User: The target is a peptidase A2 domain-containing protein from unclassified Candidatus Altiarchaeales, possibly just one domain of it.

Target sequence: MSEAKMEFDYIDNVPIIRATVTNKDKEMSIYFFVDSGADITMIPISAAKRLGFTKWDNKLLFAEGVGGGKIPYFIRKVNISVGNKKFESEIACALSDDVPFLFGRKSFNGTICFNEKRKKIIFNE

Starting minibinder: SPKIDAGVREAFKFFSIQNLRDMLADLYKMEAKYIAMGGKAAKALADVQRWIKHGEEELARKLAQ

Predicted starting complex, target first:
């Protein structure tokens, strides 16, 4: 059942996938917007805290925010389950709740295809 | 944003002295970049300058202990 190809229907005509994100004994079911413009998967601070990330470590990084400001974040490793596949990924935990849940390119080592005619997102390793 | 600034100040409290020095070095480089870019980077520059001030205050506090 671990096929190289996964297909997901759009949700409400938008490329959103449902994923389970796990850190140790904490997990969340999250609807991510699949954003080809995003390098790294991003979650808001409230979600990061629910996953047990409460110790801020030695490095903040910065993403471009709406209006040209900067959004500070820290990187954490999580396990992500999408369909029948499970993989480890680094994610950006933003120091803000004013960010969307974005699934970024670096979380999947393969191709991501947006088929607007079929309203499907296709992941191929 | 006041909520983001509060989060940054809280994060710096967890940094070691050396990590805070390293973070400030990165912020100084960002500041120089945004000064050179001029008005298009004004909001980014303002954010970075506030965070530099927060980091310097926290570093001084840590060094005084």
């Amino acid at each position: 059942m671990s096929e190289a190809k996964m297909e997901f229907d759009y949700i409400d005509n938008v490329p959103i996938i449902r994923a389970t994100v796990t850190n140790k004994d904490k997990e969340m079911s999250i609807y991510f917007f699949v954003d080809s413009g995003a390098d790294i998967t991003m979650i808001p601070i409230s979600a990061a805290k629910r996953l047990g990330f409460t110790k801020w470590d030695n490095k903040l990084l910065f993403a471009e925010g709406v209006g040209g400001g900067k959004i500070p974040y820290f990187i954490r490793k999580v396990n992500i389950s999408v369909g029948n596949k499970k993989f480890e990924s680094e994610i950006a935990c933003a120091l803000s709740d004013d960010v969307p849940f974005l699934f970024g390119r670096k979380s999947f080592n393969g191709t991501i295809c947006f088929n607007e005619k079929r309203k499907k997102i296709i992941f191929n390793e | 944003s006041p909520k983001i600034d509060a989060g940054v100040r809280e994060a710096f409290k967890f940094f070691s002295i050396q990590n805070l020095r390293d973070m400030l070095a990165d912020l100084y480089k960002m500041e120089a970049k945004y000064i050179a870019m001029g008005g298009k980077a004004a909001k980014a520059l303002a954010d970075v300058q506030r965070w530099i001030k927060h980091g310097e205050e926290e570093l001084a506090r840590k060094l005084a202990q």

Expert: All structures and changes in binding discussed here are computer predictions, with nothing measured at the bench.

User: What does the binder swap E10Q do in the first trial?

Expert: It ranks worse than the start. E10, in the binder's first helix, only grazes target W56. The swap removes its charge and leaves the binder without a reliable predicted placement, which so faint a contact doesn't explain.

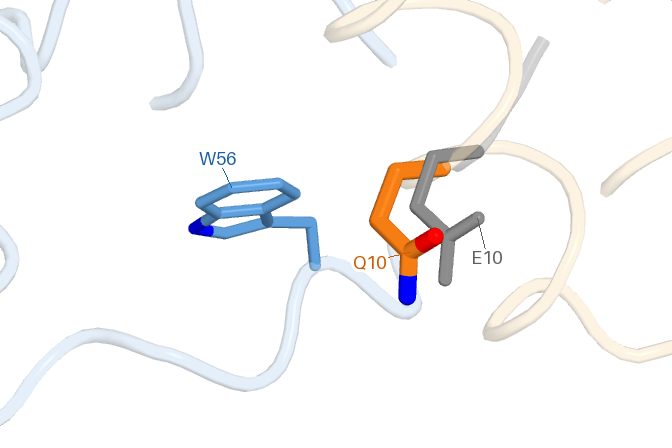
Binder swap E10Q beside target W56, with the old side chain gray, the new one orange and target residues blue. In every panel, a dashed line is a polar contact in that particular model; the text counts only contacts that most of the models share.

User: What about N19D with A44K?

Expert: The predicted loss is large. Binder N19, in the second helix, brushes target N58, while A44, in the third, rests against target K70. With both charges added, the binding arrangement becomes uncertain, and neither swap can be singled out.

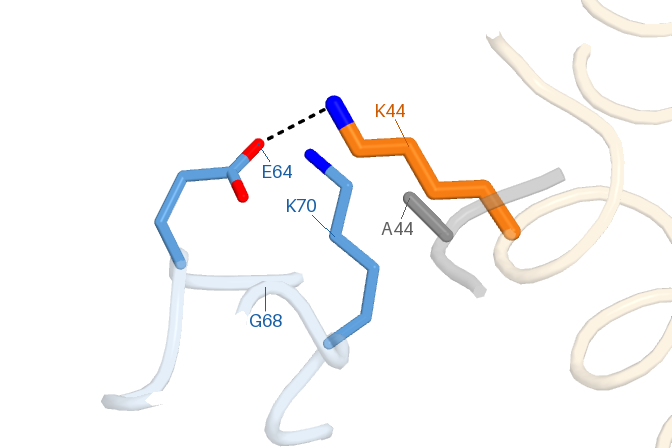
Binder swap A44K with target E64, G68 and K70.

User: And A44G?

Expert: That ranks worse. Without alanine's methyl group against target K70, the position only skims K70 and G68. Lost packing is a plausible cause, as is glycine's tendency to loosen a helix.

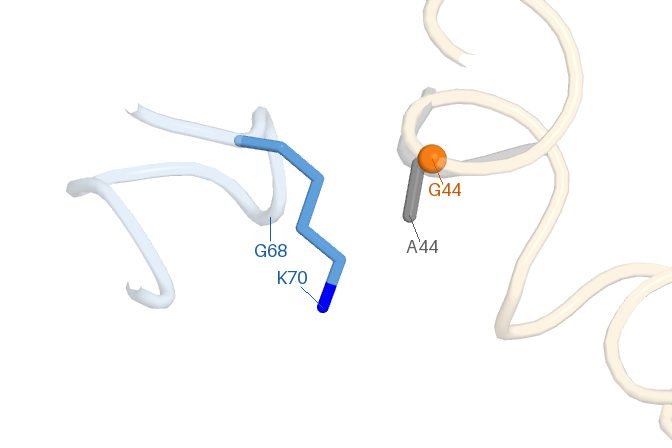
Binder swap A44G with target G68 and K70.

User: How does A44K fare alongside H54L?

Expert: The ranking is about the same, so the start remains the incumbent. Binder K44 forms a salt bridge with target E64 and touches G68 and K70, but binder Y34 stops packing against K70, which may offset the new contacts. Binder position 54, in the third helix, has no consistent target contact with either side chain.

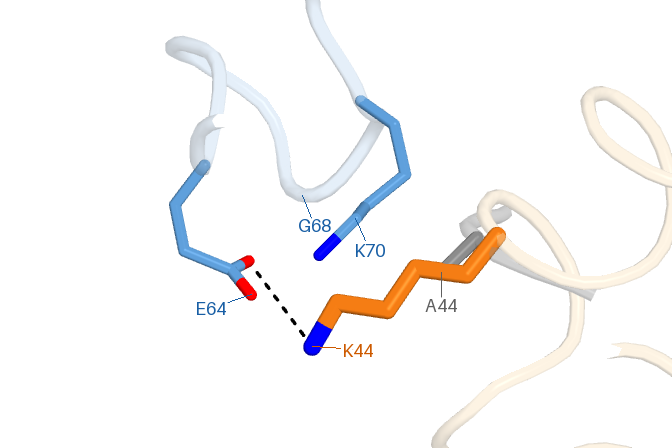
Binder swap A44K with target E64, G68 and K70.

User: Next is N19D with A46R.

Expert: This pair brings a predicted loss. Binder N19 lies lightly against target N58, and A46, in the third helix, has no regular partner on the target. The variant can't be placed dependably, so the cause stays open.

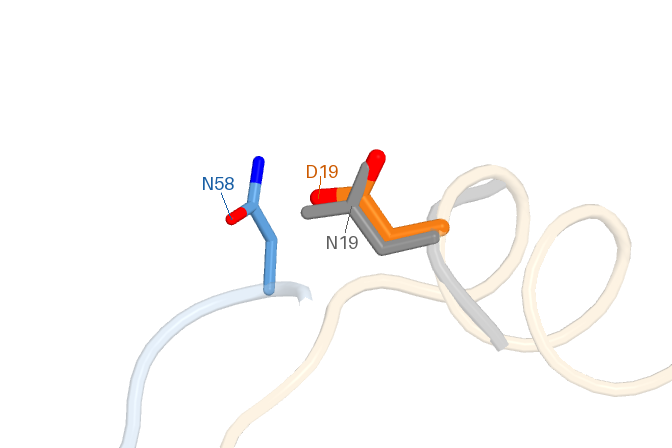
Binder swap N19D near target N58, with the variant laid onto the earlier design's pose.

User: What does A44K do alone?

Expert: It ranks worse. Alanine's snug contact with target K70 gives way to an uncertain complex. A long, positive side chain may be awkward beside another lysine, though the neutral result with H54L shows that context matters.

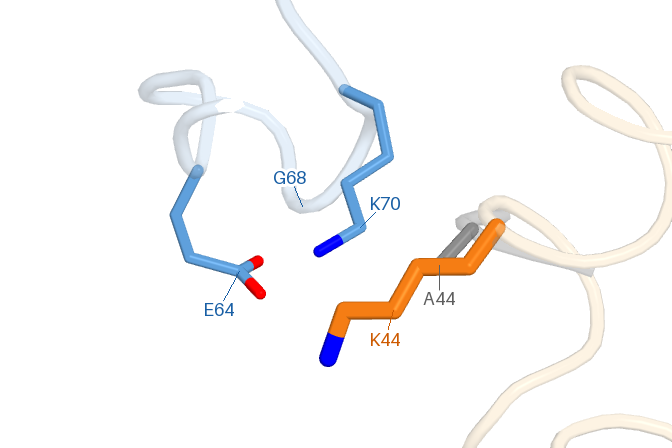
Binder swap A44K with target E64, G68 and K70.

User: And A36K with A44K?

Expert: The prediction is a loss. Binder position 36, in the second helix, stays out of the interface. Binder K44 bridges to target E64 and still touches K70, and binder K43 gains a hydrogen bond to the backbone of target G67, but binder F15 loses target K59. New polar contacts don't guarantee a better design.

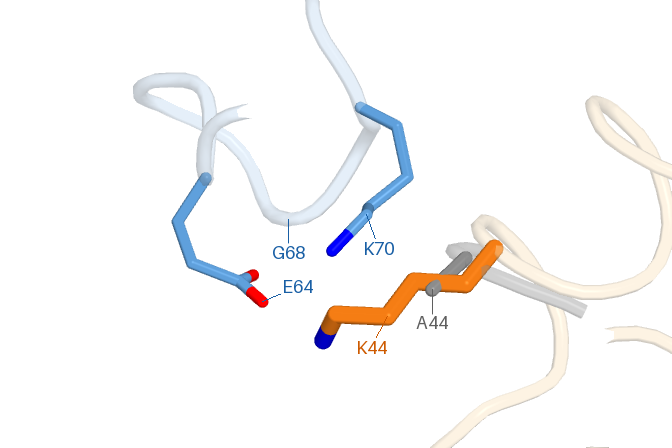
Binder swap A44K with target E64, G68 and K70.

User: What happens with G7L and A25E?

Expert: They give a predicted gain, and this design becomes the incumbent. In the binder's first helix, G7 hardly reaches target L95, whereas leucine nestles against both I45 and L95. Binder position 25, in the second helix, makes no lasting target contact before or after. Covering that hydrophobic patch is the likelier explanation, though the swaps aren't tested separately.

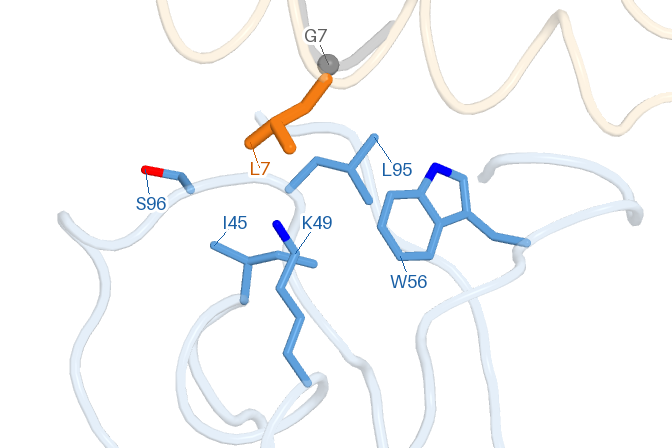
Binder swap G7L with target I45, K49, W56, L95 and S96.

User: How about L7E with M23W?

Expert: That ranks far worse than the incumbent. Binder E7 forms a salt bridge with target K49, but puts a charge against the oily I45 and L95. In the binder's second helix, W23 keeps methionine's contacts with target L60 and F62 but loses K59. Binder F14 and F15 also leave target D57, while F15 picks up L60. Either the charge or the bulky ring could be responsible.

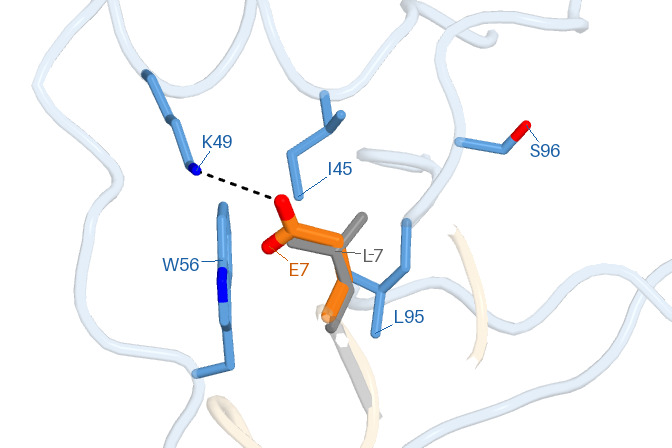
Binder swap L7E with target I45, K49, W56, L95 and S96.

User: And L27I with A44S?

Expert: A predicted loss follows. Binder L27, in the second helix, leans on target F62, which isoleucine scarcely reaches. Binder S44 still meets target K70. The thinner contact with F62 may be the cost, but serine could contribute too.

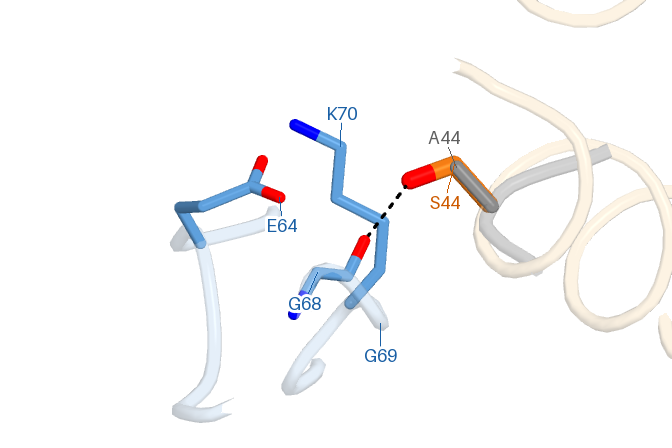
Binder swap A44S with target E64, G68, G69 and K70.

User: What does M23Q do?

Expert: It ranks better and becomes the incumbent. Binder M23 lies against target K59, L60 and F62. Glutamine keeps only L60 of these, but adds a hydrogen bond to its backbone. This suggests that pairing an exposed backbone group is worth more here than extra hydrophobic contact.

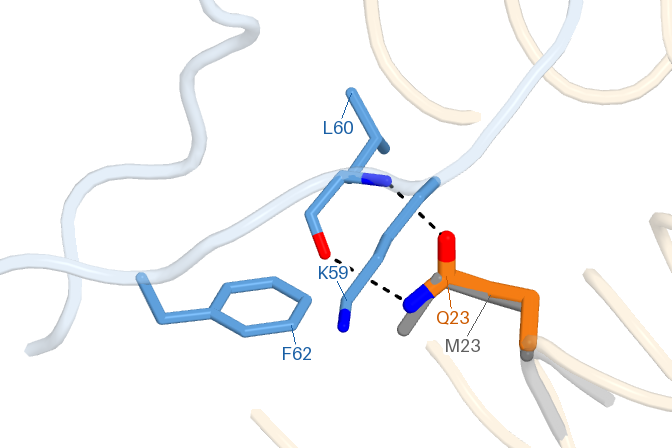
Binder swap M23Q with target K59, L60 and F62.

User: And F15V?

Expert: The result is a large predicted loss. From the loop after the binder's first helix, F15 spreads across target W56, D57, N58 and K59, while valine reaches only D57. Binder A11 gains target L60 and binder F14 gains target W56, but these apparently can't replace the broad ring.

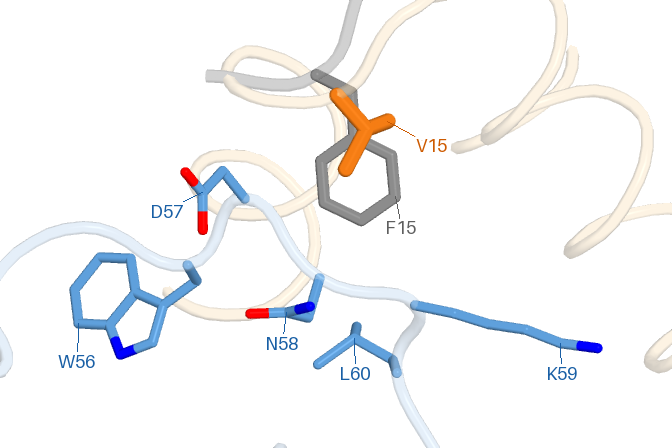
Binder swap F15V with target W56, D57, N58, K59 and L60.

User: What comes of I4V with Y34M?

Expert: They rank far worse. Binder V4, in the first helix, keeps isoleucine's contacts with target P72 and S96. In the second helix, M34 still touches target K70 but can't make tyrosine's hydrogen bond to it. The binder shifts, and its D47 loses a hydrogen bond to the K70 backbone. Weaker anchoring there is a reasonable guess, although I4V may share the blame.

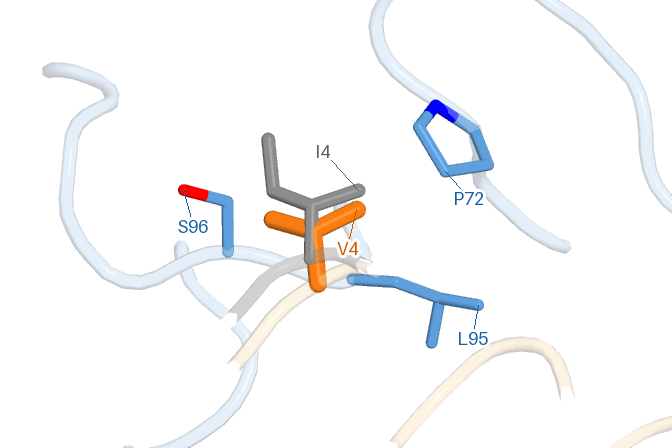
Binder swap I4V with target P72, L95 and S96.

User: Next, L7V with D47K?

Expert: The predicted loss is large, and the binder no longer has a trustworthy placement. In the incumbent, L7 contacts target I45, W56 and L95, and D47, in the third helix, bonds to the backbone of target K70. Valine has less reach, and lysine can't accept that hydrogen bond, so either could do the damage.

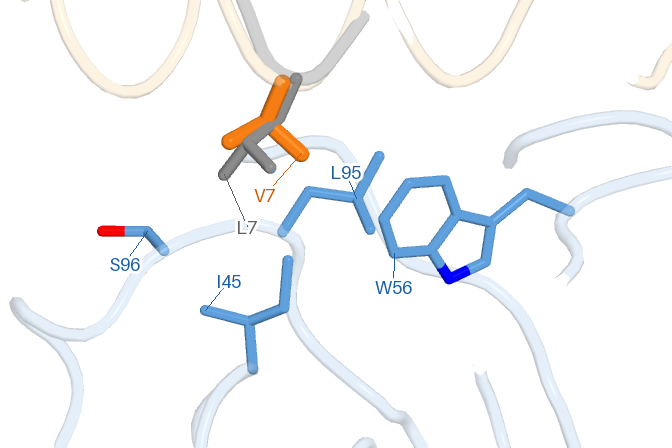
Binder swap L7V with target I45, W56, L95 and S96.

User: And L7A with A44L?

Expert: This design ranks far worse. Binder A7 retains target L95 but gives up I45 and W56, and binder A11 also loses W56. Binder L44 adds target G69 to its K70 contact. The uncovered hydrophobic patch probably matters, though leucine's bulk at 44 may too.

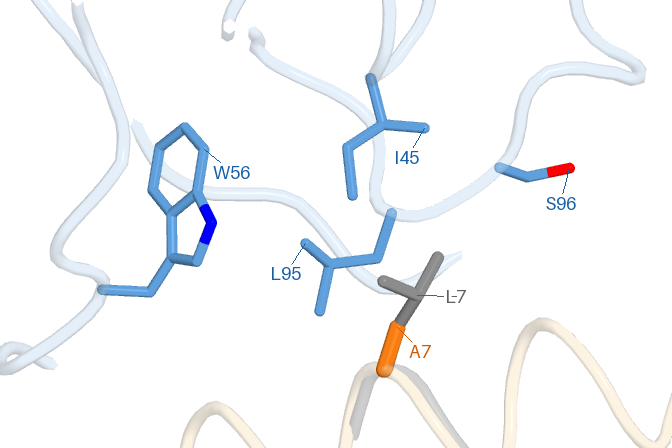
Binder swap L7A with target I45, W56, L95 and S96.

User: How does W51F fare?

Expert: It roughly ties with the incumbent, which stays. Binder W51, in the third helix, sits against target F62, K70 and P72. Phenylalanine keeps F62 and P72, while binder D47 now presses against K70. A smaller aromatic ring seems sufficient.

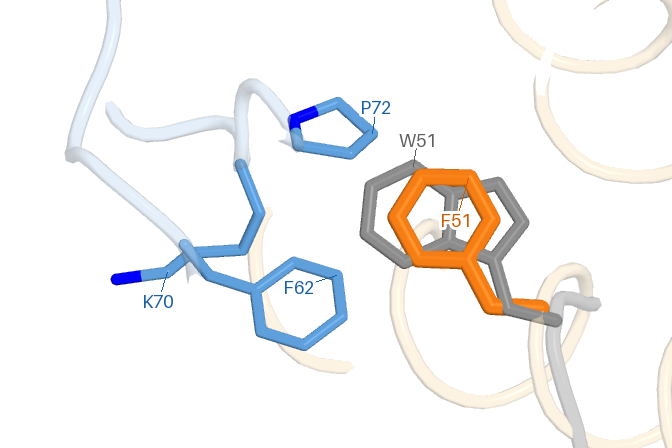
Binder swap W51F with target F62, K70 and P72.

User: What about V8I with L27H?

Expert: Together they cause a large predicted loss. Binder V8, in the first helix, touches target P72, and binder L27 touches target F62. Isoleucine could crowd the first contact, or polar histidine could suit the second poorly, but the modelled complex is too uncertain to say.

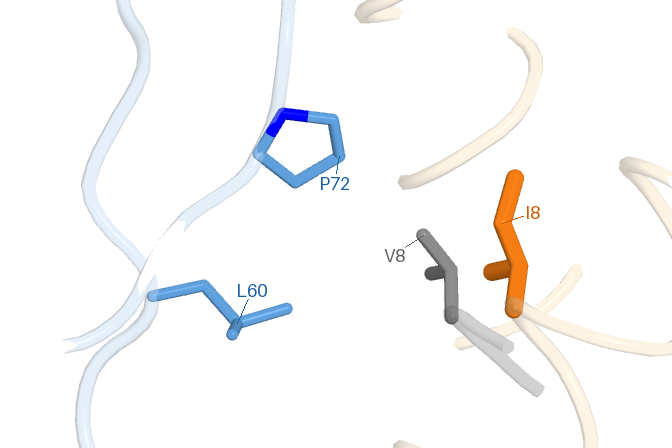
Binder swap V8I near target L60 and P72, with the variant laid onto the earlier design's pose.

User: And F12M with A44V?

Expert: The pair ranks worse. Binder F12, in the first helix, just brushes target L60. Methionine loses that contact, while binder V8 gains it. Binder V44 stays against target K70, but binder D47 loses its bond to the K70 backbone. Branched valine may disturb that fit, though its effect isn't isolated.

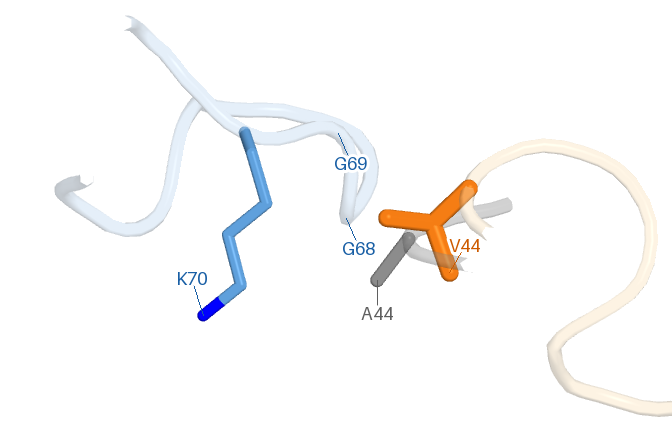
Binder swap A44V with target G68, G69 and K70.

User: What do F14D and M30W do?

Expert: They produce a predicted gain and are carried forward. At the end of the binder's first helix, D14 keeps phenylalanine's contacts with target K55 and D57 and adds a hydrogen bond to the W56 backbone. In the second helix, W30 meets target F62 as methionine does, but offers a broad aromatic face. Binder N19 also settles against target N58, and binder Q23 gains a bond to the backbone of target K59. Either swap, or both, could account for the gain.

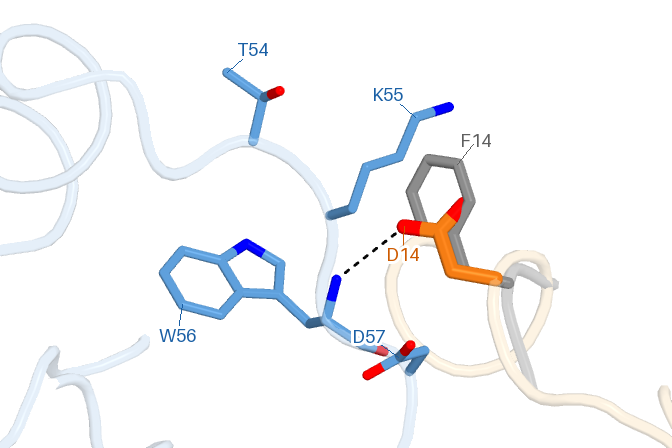
Binder swap F14D with target T54, K55, W56 and D57.

User: Which design is best overall?

Expert: The one carrying G7L, F14D, M23Q, A25E and M30W. It ranks far better than the start, and its interface is predicted with confidence.

Final sequence: SPKIDALVREAFKDFSIQNLRDQLEDLYKWEAKYIAMGGKAAKALADVQRWIKHGEEELARKLAQ

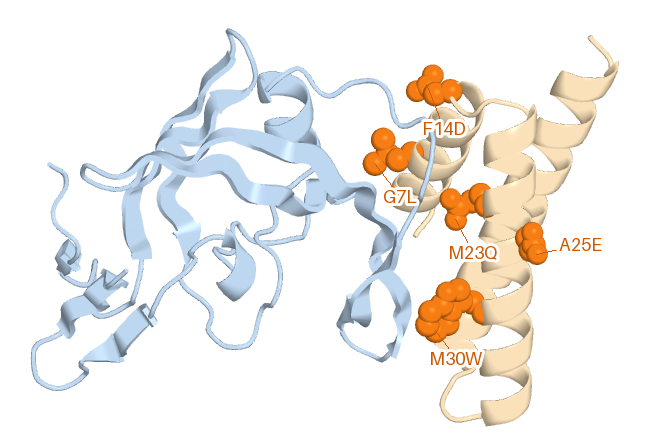
The final complex, with the target pale blue, the binder pale orange and side chains that differ from the start as orange spheres.

User: What does this target want from a binder?

Expert: The predictions favor hydrophobic packing combined with hydrogen bonds to the target's backbone. Binder position 7 appears to suit leucine, near target L95, while binder I4, V8 and A11 cover target P72, S96, W56 and F74. Binder F15 supplies a large ring against the target's W56 loop. Along that loop, polar binder residues D14, N19 and Q23 bond to the backbone of target W56, D57, K59 and L60. Single swaps support F15 and Q23 most directly.

Around target F62, the favored design uses aromatic side chains at binder positions 30, 34 and 51, with tryptophan or phenylalanine serving at 51. Target K70 takes hydrogen bonds from binder Y34 and D47, with a small alanine beside it at binder position 44.

The predictions argue against shrinking binder F15, removing the charge of E10, or putting glycine or lysine alone at 44. Less certainly, since the evidence comes from paired swaps, they disfavor small or charged residues at 7, replacing L27, and giving up the hydrogen bonds to target K70.